# Side-chain replacements in a minibinder against a tetratricopeptide repeat protein

The target was a tetratricopeptide repeat-containing protein from *Actinopolymorpha cephalotaxi*, possibly a single domain of it. Its site lay on two helices and the loop between them.

Target sequence: MLSRHEDAAACRLRAIGIQHDIGDRTGEAGSWNNLSRSYVGLGRLKDAFEALGRALSIQEDAEDTYGLGQTYASYGEAHLAAGNAAEAAENLRRSLELTRRRDDQVGAAWALTLLGDAVDLGGERAAARRHWQEALDIYTRAGDSRAKALRVRLASPITPLKVRQQAHSTLS

Starting 66-residue binder: LKNFLKPMSPAELREFGRELAEFLEEHPDKAAEYVKYMLRKLLDPALEANAEVVADAYERVVRRRR

This is the structural model for those sequences.
Amino acid sequence: MLSRHEDAAACRLRAIGIQHDIGDRTGEAGSWNNLSRSYVGLGRLKDAFEALGRALSIQEDAEDTYGLGQTYASYGEAHLAAGNAAEAAENLRRSLELTRRRDDQVGAAWALTLLGDAVDLGGERAAARRHWQEALDIYTRAGDSRAKALRVRLASPITPLKVRQQAHSTLS
Amino acid sequence: LKNFLKPMSPAELREFGRELAEFLEEHPDKAAEYVKYMLRKLLDPALEANAEVVADAYERVVRRRR
Repeated sequence: MLSRHEDAAACRLRAIGIQHDIGDRTGEAGSWNNLSRSYVGLGRLKDAFEALGRALSIQEDAEDTYGLGQTYASYGEAHLAAGNAAEAAENLRRSLELTRRRDDQVGAAWALTLLGDAVDLGGERAAARRHWQEALDIYTRAGDSRAKALRVRLASPITPLKVRQQAHSTLS
Repeated sequence: LKNFLKPMSPAELREFGRELAEFLEEHPDKAAEYVKYMLRKLLDPALEANAEVVADAYERVVRRRR
């Protein structure tokens, strides 16, 4: 009946309500961000962008640069799902700047992975491979299991976007 | 408040919810702080059932005390 993404969306809406009631603005923004990812999984892109806008507003008001880095990456992910290569890349460069400034290596690697996908969608395969390689280097040094999927992607002539969409992402 | 950061069976979720509600009732002045911490840790989609139990416990305990 309800998909797993629909159950996740309902859960996040409840969490948002509680976090709002208890005054946890940082937690609320994180839940809006997770809700957006559930909406992307449902193909409900307008709802995803609305949820991202709410997360962004809270994080800008709170000057939450960690959260902003995550939310810009989620904007990039949503734009990739919408086929908007230029907008995806713009948001992912913002995420990469913020995550690097904070020494958030795993966040930077996630942003680089998606940035590679965005520039590849825009026809810049050589640049895409450089971004994926940098993400792979970071994940490898961190011992992060996401390194494995990037090794496969870099060895493959197949467009990574189709593989990523099918694979339910090597998500977390 | 044991390890709530792993998936639980339905029976484990019921026990967790009962224990959490009792814990929050015993610490009403810190209930919002505990729930804030727990919900932040339960952002992983694999743990959504755990997050639902935390939400249920909070709503039962805090709203009834109002």

The site combined charged residues (Arg12, Arg14, Asp21, Asp24) with a hydrophobic patch (Ile18, Ile22). All structures and binding outcomes here were computed, not measured. Each mutant was compared with its parent, the best design up to that point.

## 1. Leu42 and Tyr58

With glutamate in place of Leu42 and methionine in place of Tyr58, predicted affinity fell sharply. Loop residue 42 had made a backbone hydrogen bond to target Arg12, while Tyr58, in helix 3, had rested against target Ile18 and Ile22. No reliable complex emerged, and either replacement could have been responsible.

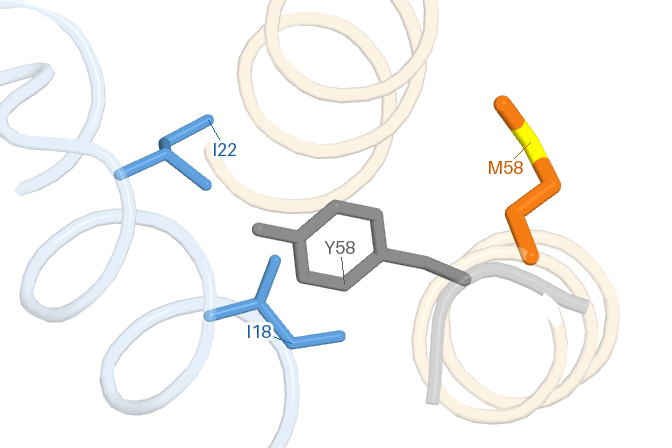
Methionine in place of Tyr58, overlaid on the parent's pose near Ile18 and Ile22, with the old side chain gray, the new orange and target residues blue. Dashes in these pictures mark polar contacts in a single prediction; a bond that most other predictions lack is treated as absent in the text.

## 2. Val35, Leu43 and Glu52

Alanine in place of Val35, tyrosine in place of Leu43 and glutamine in place of Glu52 were together expected to reduce affinity. In the parent, these residues had respectively grazed target Ile18, met target Gly30 and Asn34, and formed a salt bridge with target Arg14. Neutral glutamine cannot keep that bridge, although the mutant's uncertain pose left the cause open.

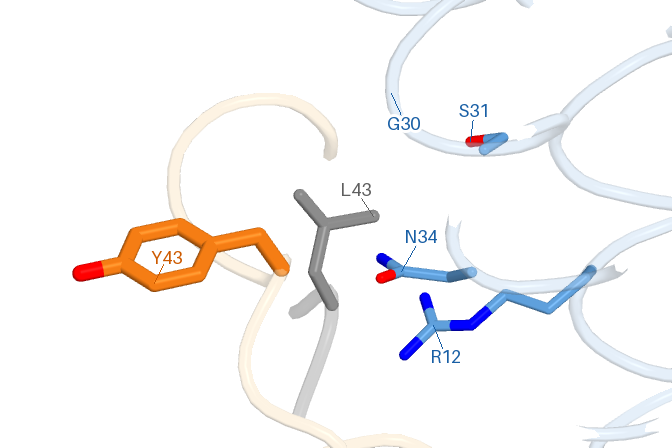
Tyrosine in place of Leu43, with target Arg12, Gly30, Ser31 and Asn34.

## 3. Arg40 and Ala55

A mutant with isoleucine in place of Arg40 and tyrosine in place of Ala55 was expected to be a much weaker binder. Arg40, in helix 2, had paired with target Asp24, and Ala55 had sat just within reach of target Arg14 and Ile18. Lost charge pairing or crowding were both plausible, but no dependable pose distinguished them.

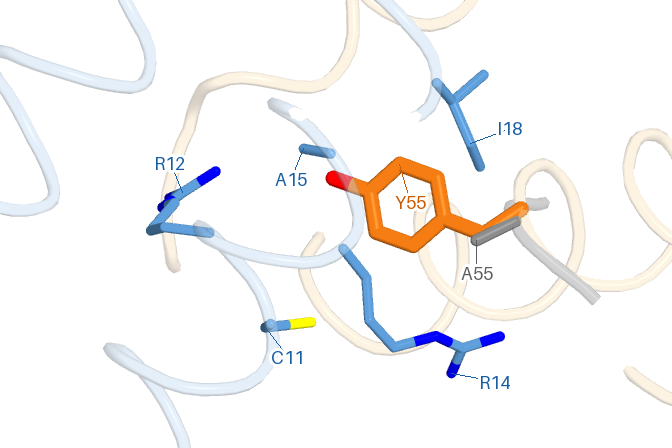
Tyrosine in place of Ala55, with target Cys11, Arg12, Arg14, Ala15 and Ile18.

## 4. Glu48

Lysine in place of Glu48 lowered predicted affinity. The glutamate, in helix 3, had lain against target Ala8 and Cys11. The mutant could not be placed confidently, but a positive charge near target Arg12 may have been repelled.

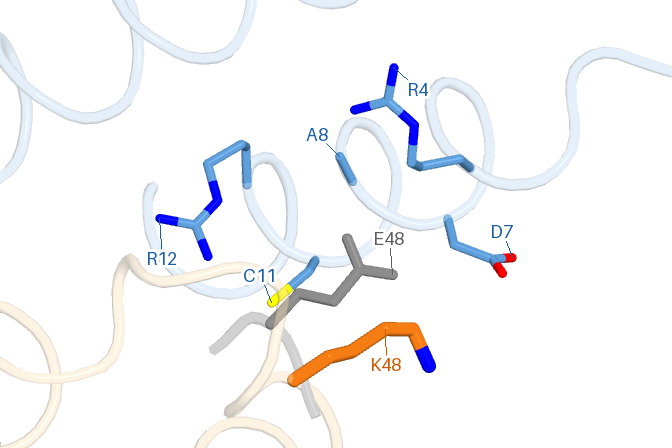
Lysine in place of Glu48, with target Arg4, Asp7, Ala8, Cys11 and Arg12.

## 5. Leu43

Tyrosine in place of Leu43, this time alone, left predicted affinity about unchanged. The position exchanged its contacts with target Gly30 and Asn34 for a backbone hydrogen bond to target Arg12. This tolerance suggested that mutant 2 had suffered from its other replacements, or from the combination.

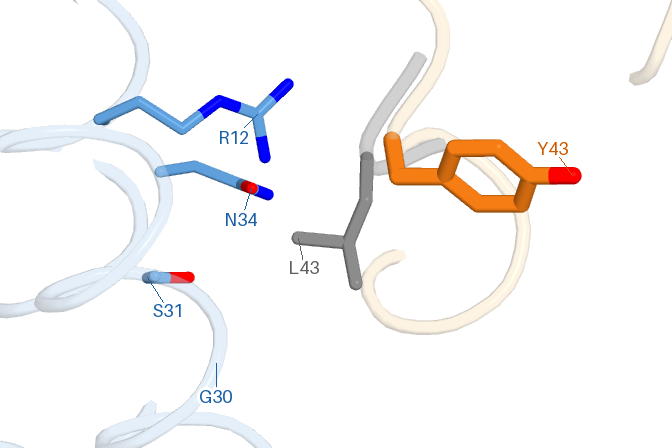
Tyrosine in place of Leu43, beside target Arg12, Gly30, Ser31 and Asn34.

## 6. Lys36 and Ala46

Predicted affinity dropped steeply with tyrosine in place of Lys36 and glycine in place of Ala46. Lys36, in helix 2, had leaned on target Asp24, whereas loop residue Ala46 had no persistent contact. The ring may have been too bulky or the loop too flexible; the modelled complex was too uncertain to tell.

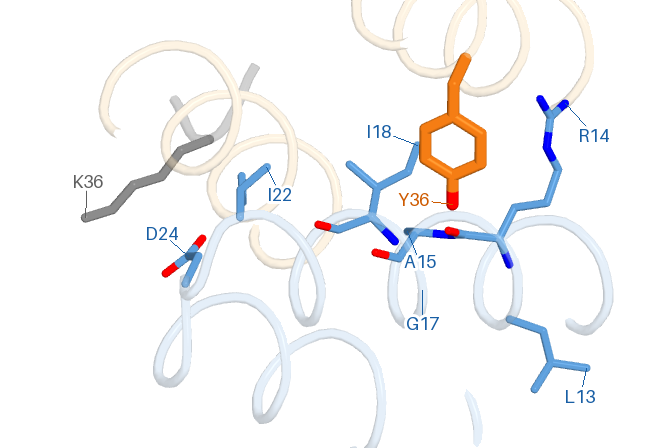
Tyrosine in place of Lys36, overlaid on the parent's pose near target Ile18, Ile22 and Asp24.

## 7. Asp56 and Tyr58

Methionine in place of Asp56, with phenylalanine in place of Tyr58, was expected to reduce affinity greatly. Methionine could not maintain the aspartate's salt bridge to target Arg14, and phenylalanine kept the ring that had covered target Ile18 and Ile22 but lacked its hydroxyl. No trustworthy pose showed which loss mattered.

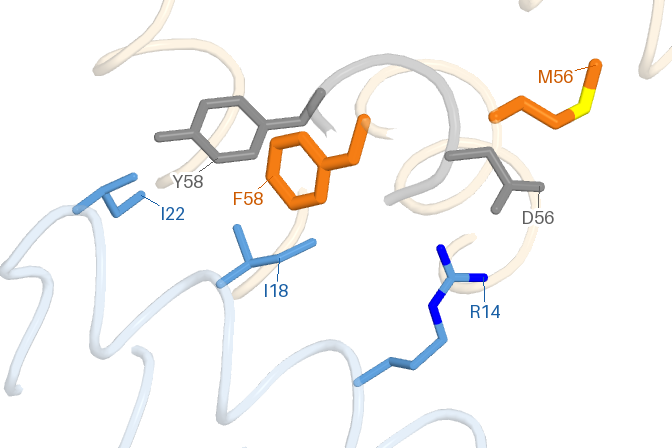
Methionine in place of Asp56 and phenylalanine in place of Tyr58, overlaid on the parent's pose with target Arg14, Ile18 and Ile22.

## 8. Leu42, Asp44 and Pro45

Tryptophan in place of Leu42, glycine in place of Asp44 and serine in place of Pro45 produced a large fall in predicted affinity. All three original loop residues had bordered target Arg12, though only Leu42 hydrogen-bonded to it. The pose became unreliable, perhaps because gaining glycine and losing proline loosened the loop.

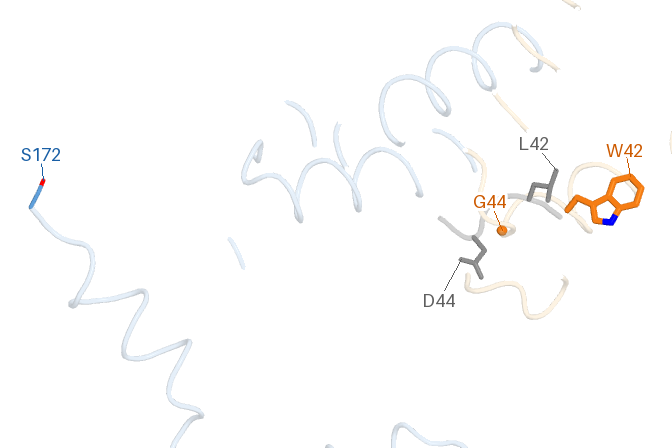
Tryptophan in place of Leu42 and glycine in place of Asp44, with target Ser172.

## 9. Leu39 and Asp56

With asparagine in place of Leu39 and glutamine in place of Asp56, the design was expected to be a far weaker binder. Leu39, in helix 2, had nestled against target Ile18 and Gln19, and Asp56 had paired with target Arg14. The amides removed both a hydrophobic side chain and a charge, and no convincing complex was obtained.

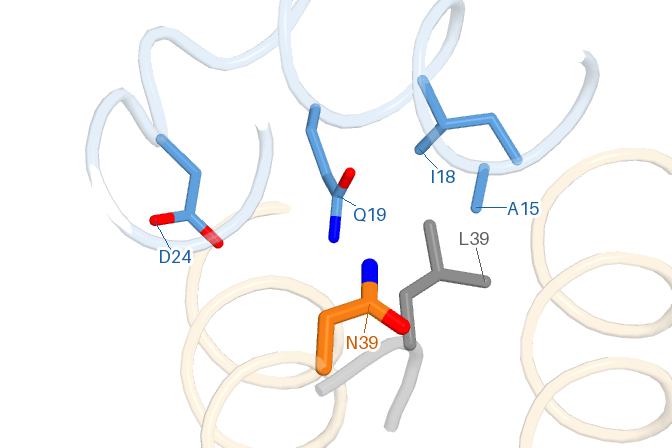
Asparagine in place of Leu39, with target Ala15, Ile18, Gln19 and Asp24.

## 10. Lys36 and Asn50

Alanine in place of Lys36 and glutamine in place of Asn50 raised predicted affinity greatly. Ala36 retained the contact with target Asp24 and added one with target Ile22, while binder Tyr58 gained a hydrogen bond to target Asp21. Position 50 had no steady target contact before or after. A smaller residue 36 may have let helix 2 settle closer, although neither replacement was tested alone. This mutant became the parent.

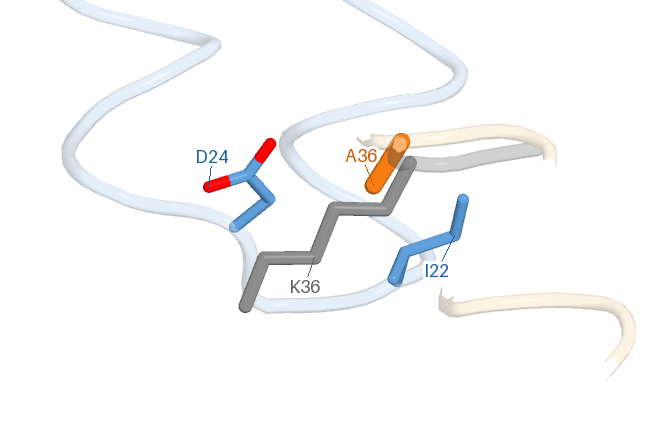
Alanine in place of Lys36, with target Ile22 and Asp24.

## 11. Glu48

Arginine in place of Glu48 was expected to reduce affinity severely. In the new parent, the glutamate had touched target Asp7 and Cys11 and hydrogen-bonded to the backbone of target Ala8. As with lysine, no secure pose was found, consistent with a positive charge being unwelcome here.

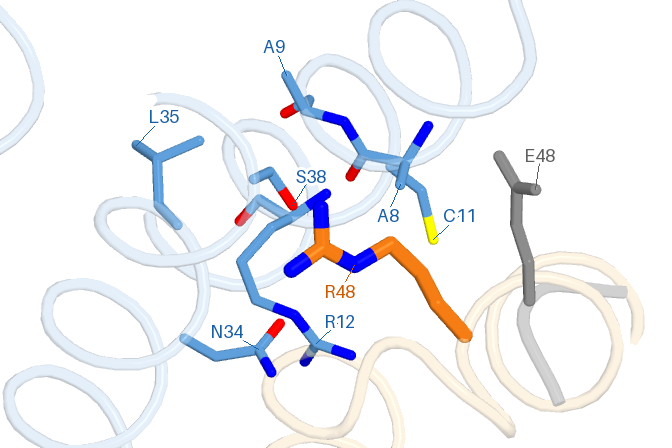
Arginine in place of Glu48, overlaid on the parent's pose near target Ala8, Cys11 and Arg12.

## 12. Glu48

Aspartate in place of Glu48 was expected to enhance affinity. It gave up the contacts with target Asp7 and Ala8, kept target Cys11 and formed a salt bridge with target Arg12. The shorter acid apparently positioned its charge better, an interpretation that also fitted the losses with lysine and arginine. Asp48 was carried forward.

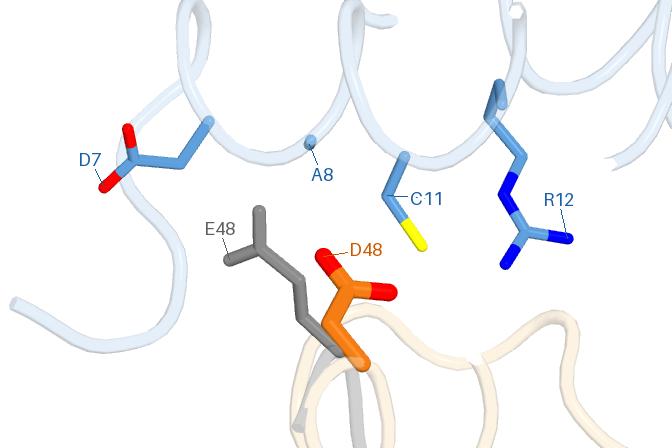
Aspartate in place of Glu48, with target Asp7, Ala8, Cys11 and Arg12.

## 13. Ala32

Predicted affinity held roughly steady with proline in place of Ala32. Both residues contacted target Ile22 from helix 2, suggesting that either small nonpolar side chain sufficed. The parent kept alanine.

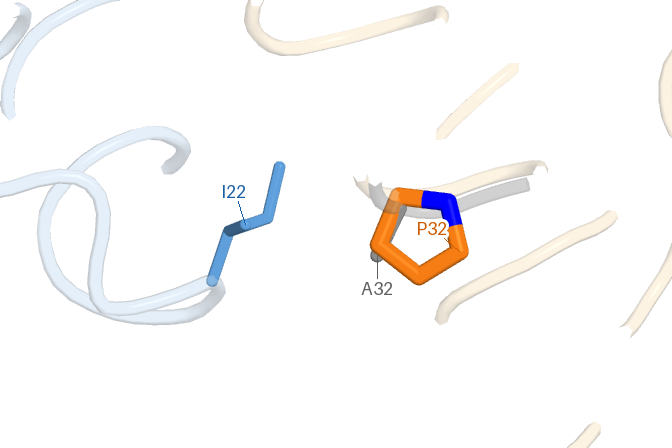
Proline in place of Ala32, with target Ile22.

## 14. Phe23, Leu43 and Asp44

With leucine in place of Phe23, glutamate in place of Leu43 and asparagine in place of Asp44, predicted affinity rose. Leu43 had packed against and hydrogen-bonded to target Asn34, whereas Glu43 only brushed it and neighboring target residues, including Arg12. Position 23, in helix 1, and position 44 had no lasting target contacts in either design. The contacts did not explain the gain. All three replacements passed into the parent.

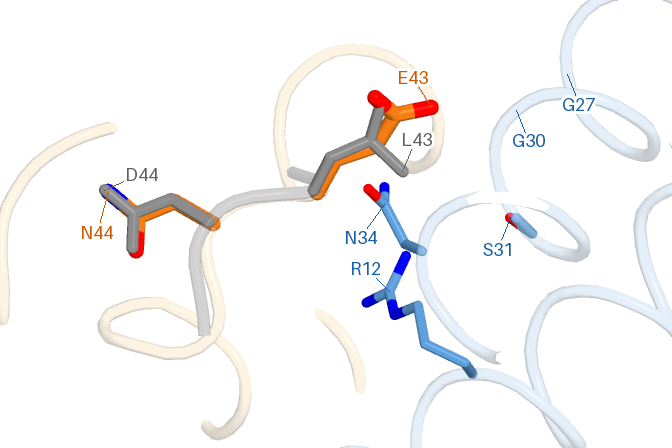
Glutamate in place of Leu43 and asparagine in place of Asp44, with target Arg12, Gly27, Gly30, Ser31 and Asn34.

## 15. Arg40

Glycine in place of Arg40 caused predicted affinity to fall sharply. The salt bridge with target Asp24 and the packing against target Thr26 disappeared, leaving only a faint contact with target Gln19. Glycine may also have destabilized helix 2, but the similar loss in mutant 3, which carried isoleucine here, was consistent with a need for the arginine itself.

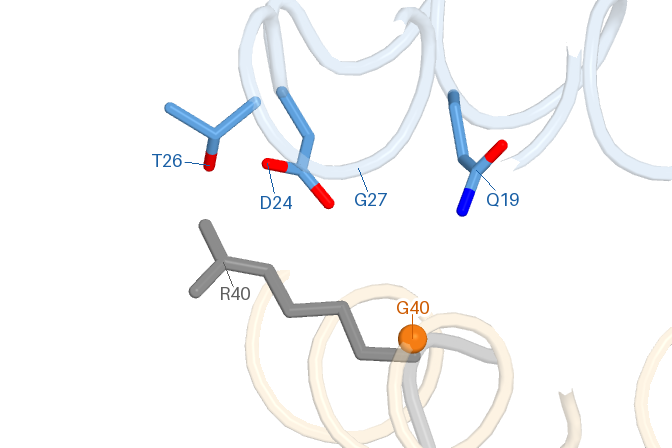
Glycine in place of Arg40, with target Gln19, Asp24, Thr26 and Gly27.

## 16. Glu59

Tyrosine in place of Glu59 made little difference to predicted affinity. This helix 3 position traded a salt bridge with target Arg14 for packing against target Ile18, and binder Leu39 lost contact with target Gln19. The changes may have offset one another, and glutamate was retained.

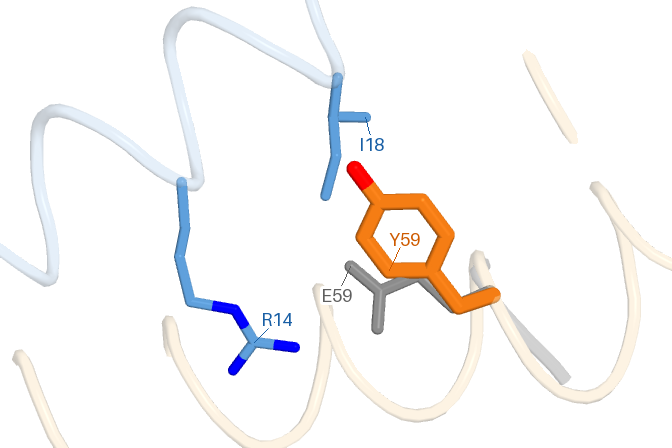
Tyrosine in place of Glu59, with target Arg14 and Ile18.

## Final design and preferences of the target

Mutant 14 was the best design and was expected to be a much stronger binder than the starting one. It carried Leu23, Ala36, Glu43, Asn44, Asp48 and Gln50, and its interface was modelled with confidence.

Final sequence: LKNFLKPMSPAELREFGRELAELLEEHPDKAAEYVAYMLRKLENPALDAQAEVVADAYERVVRRRR

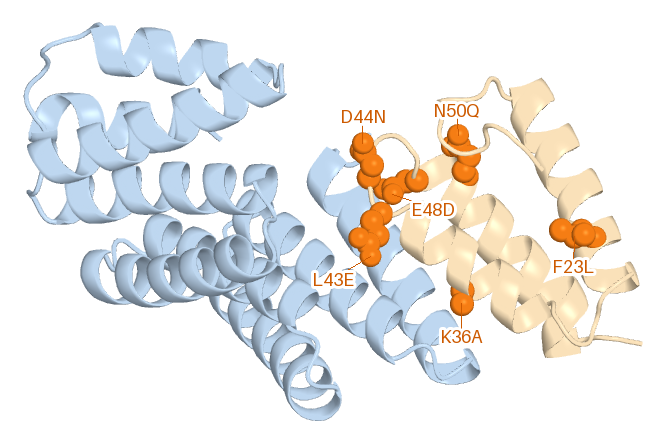
The final complex, with the target pale blue, the binder pale orange and side chains that differ from the start as orange spheres.

The predictions favored acids on binder helix 3 facing the target's arginines: Asp48 opposite Arg12, and Glu52, Asp56 and Glu59 around Arg14. Binder Arg40 and Arg63 supplied the reverse pairing, with target Asp24 and Asp21. Binder Leu39 and Tyr58 covered the target's isoleucine patch, small residues sat at binder positions 32, 36 and 55, and the backbone of binder Leu42 bonded to target Arg12. Binder positions 32, 43 and 59 tolerated some variation.

The clearest changes to avoid, by these predictions, were a positive charge at binder position 48 and loss of the Arg40 side chain. Bulky rings at 36 or 55, neutral residues at 52 or 56, and replacements of Leu39, Leu42 or Tyr58 were also disfavored, but only in combinations, so their individual costs remained uncertain.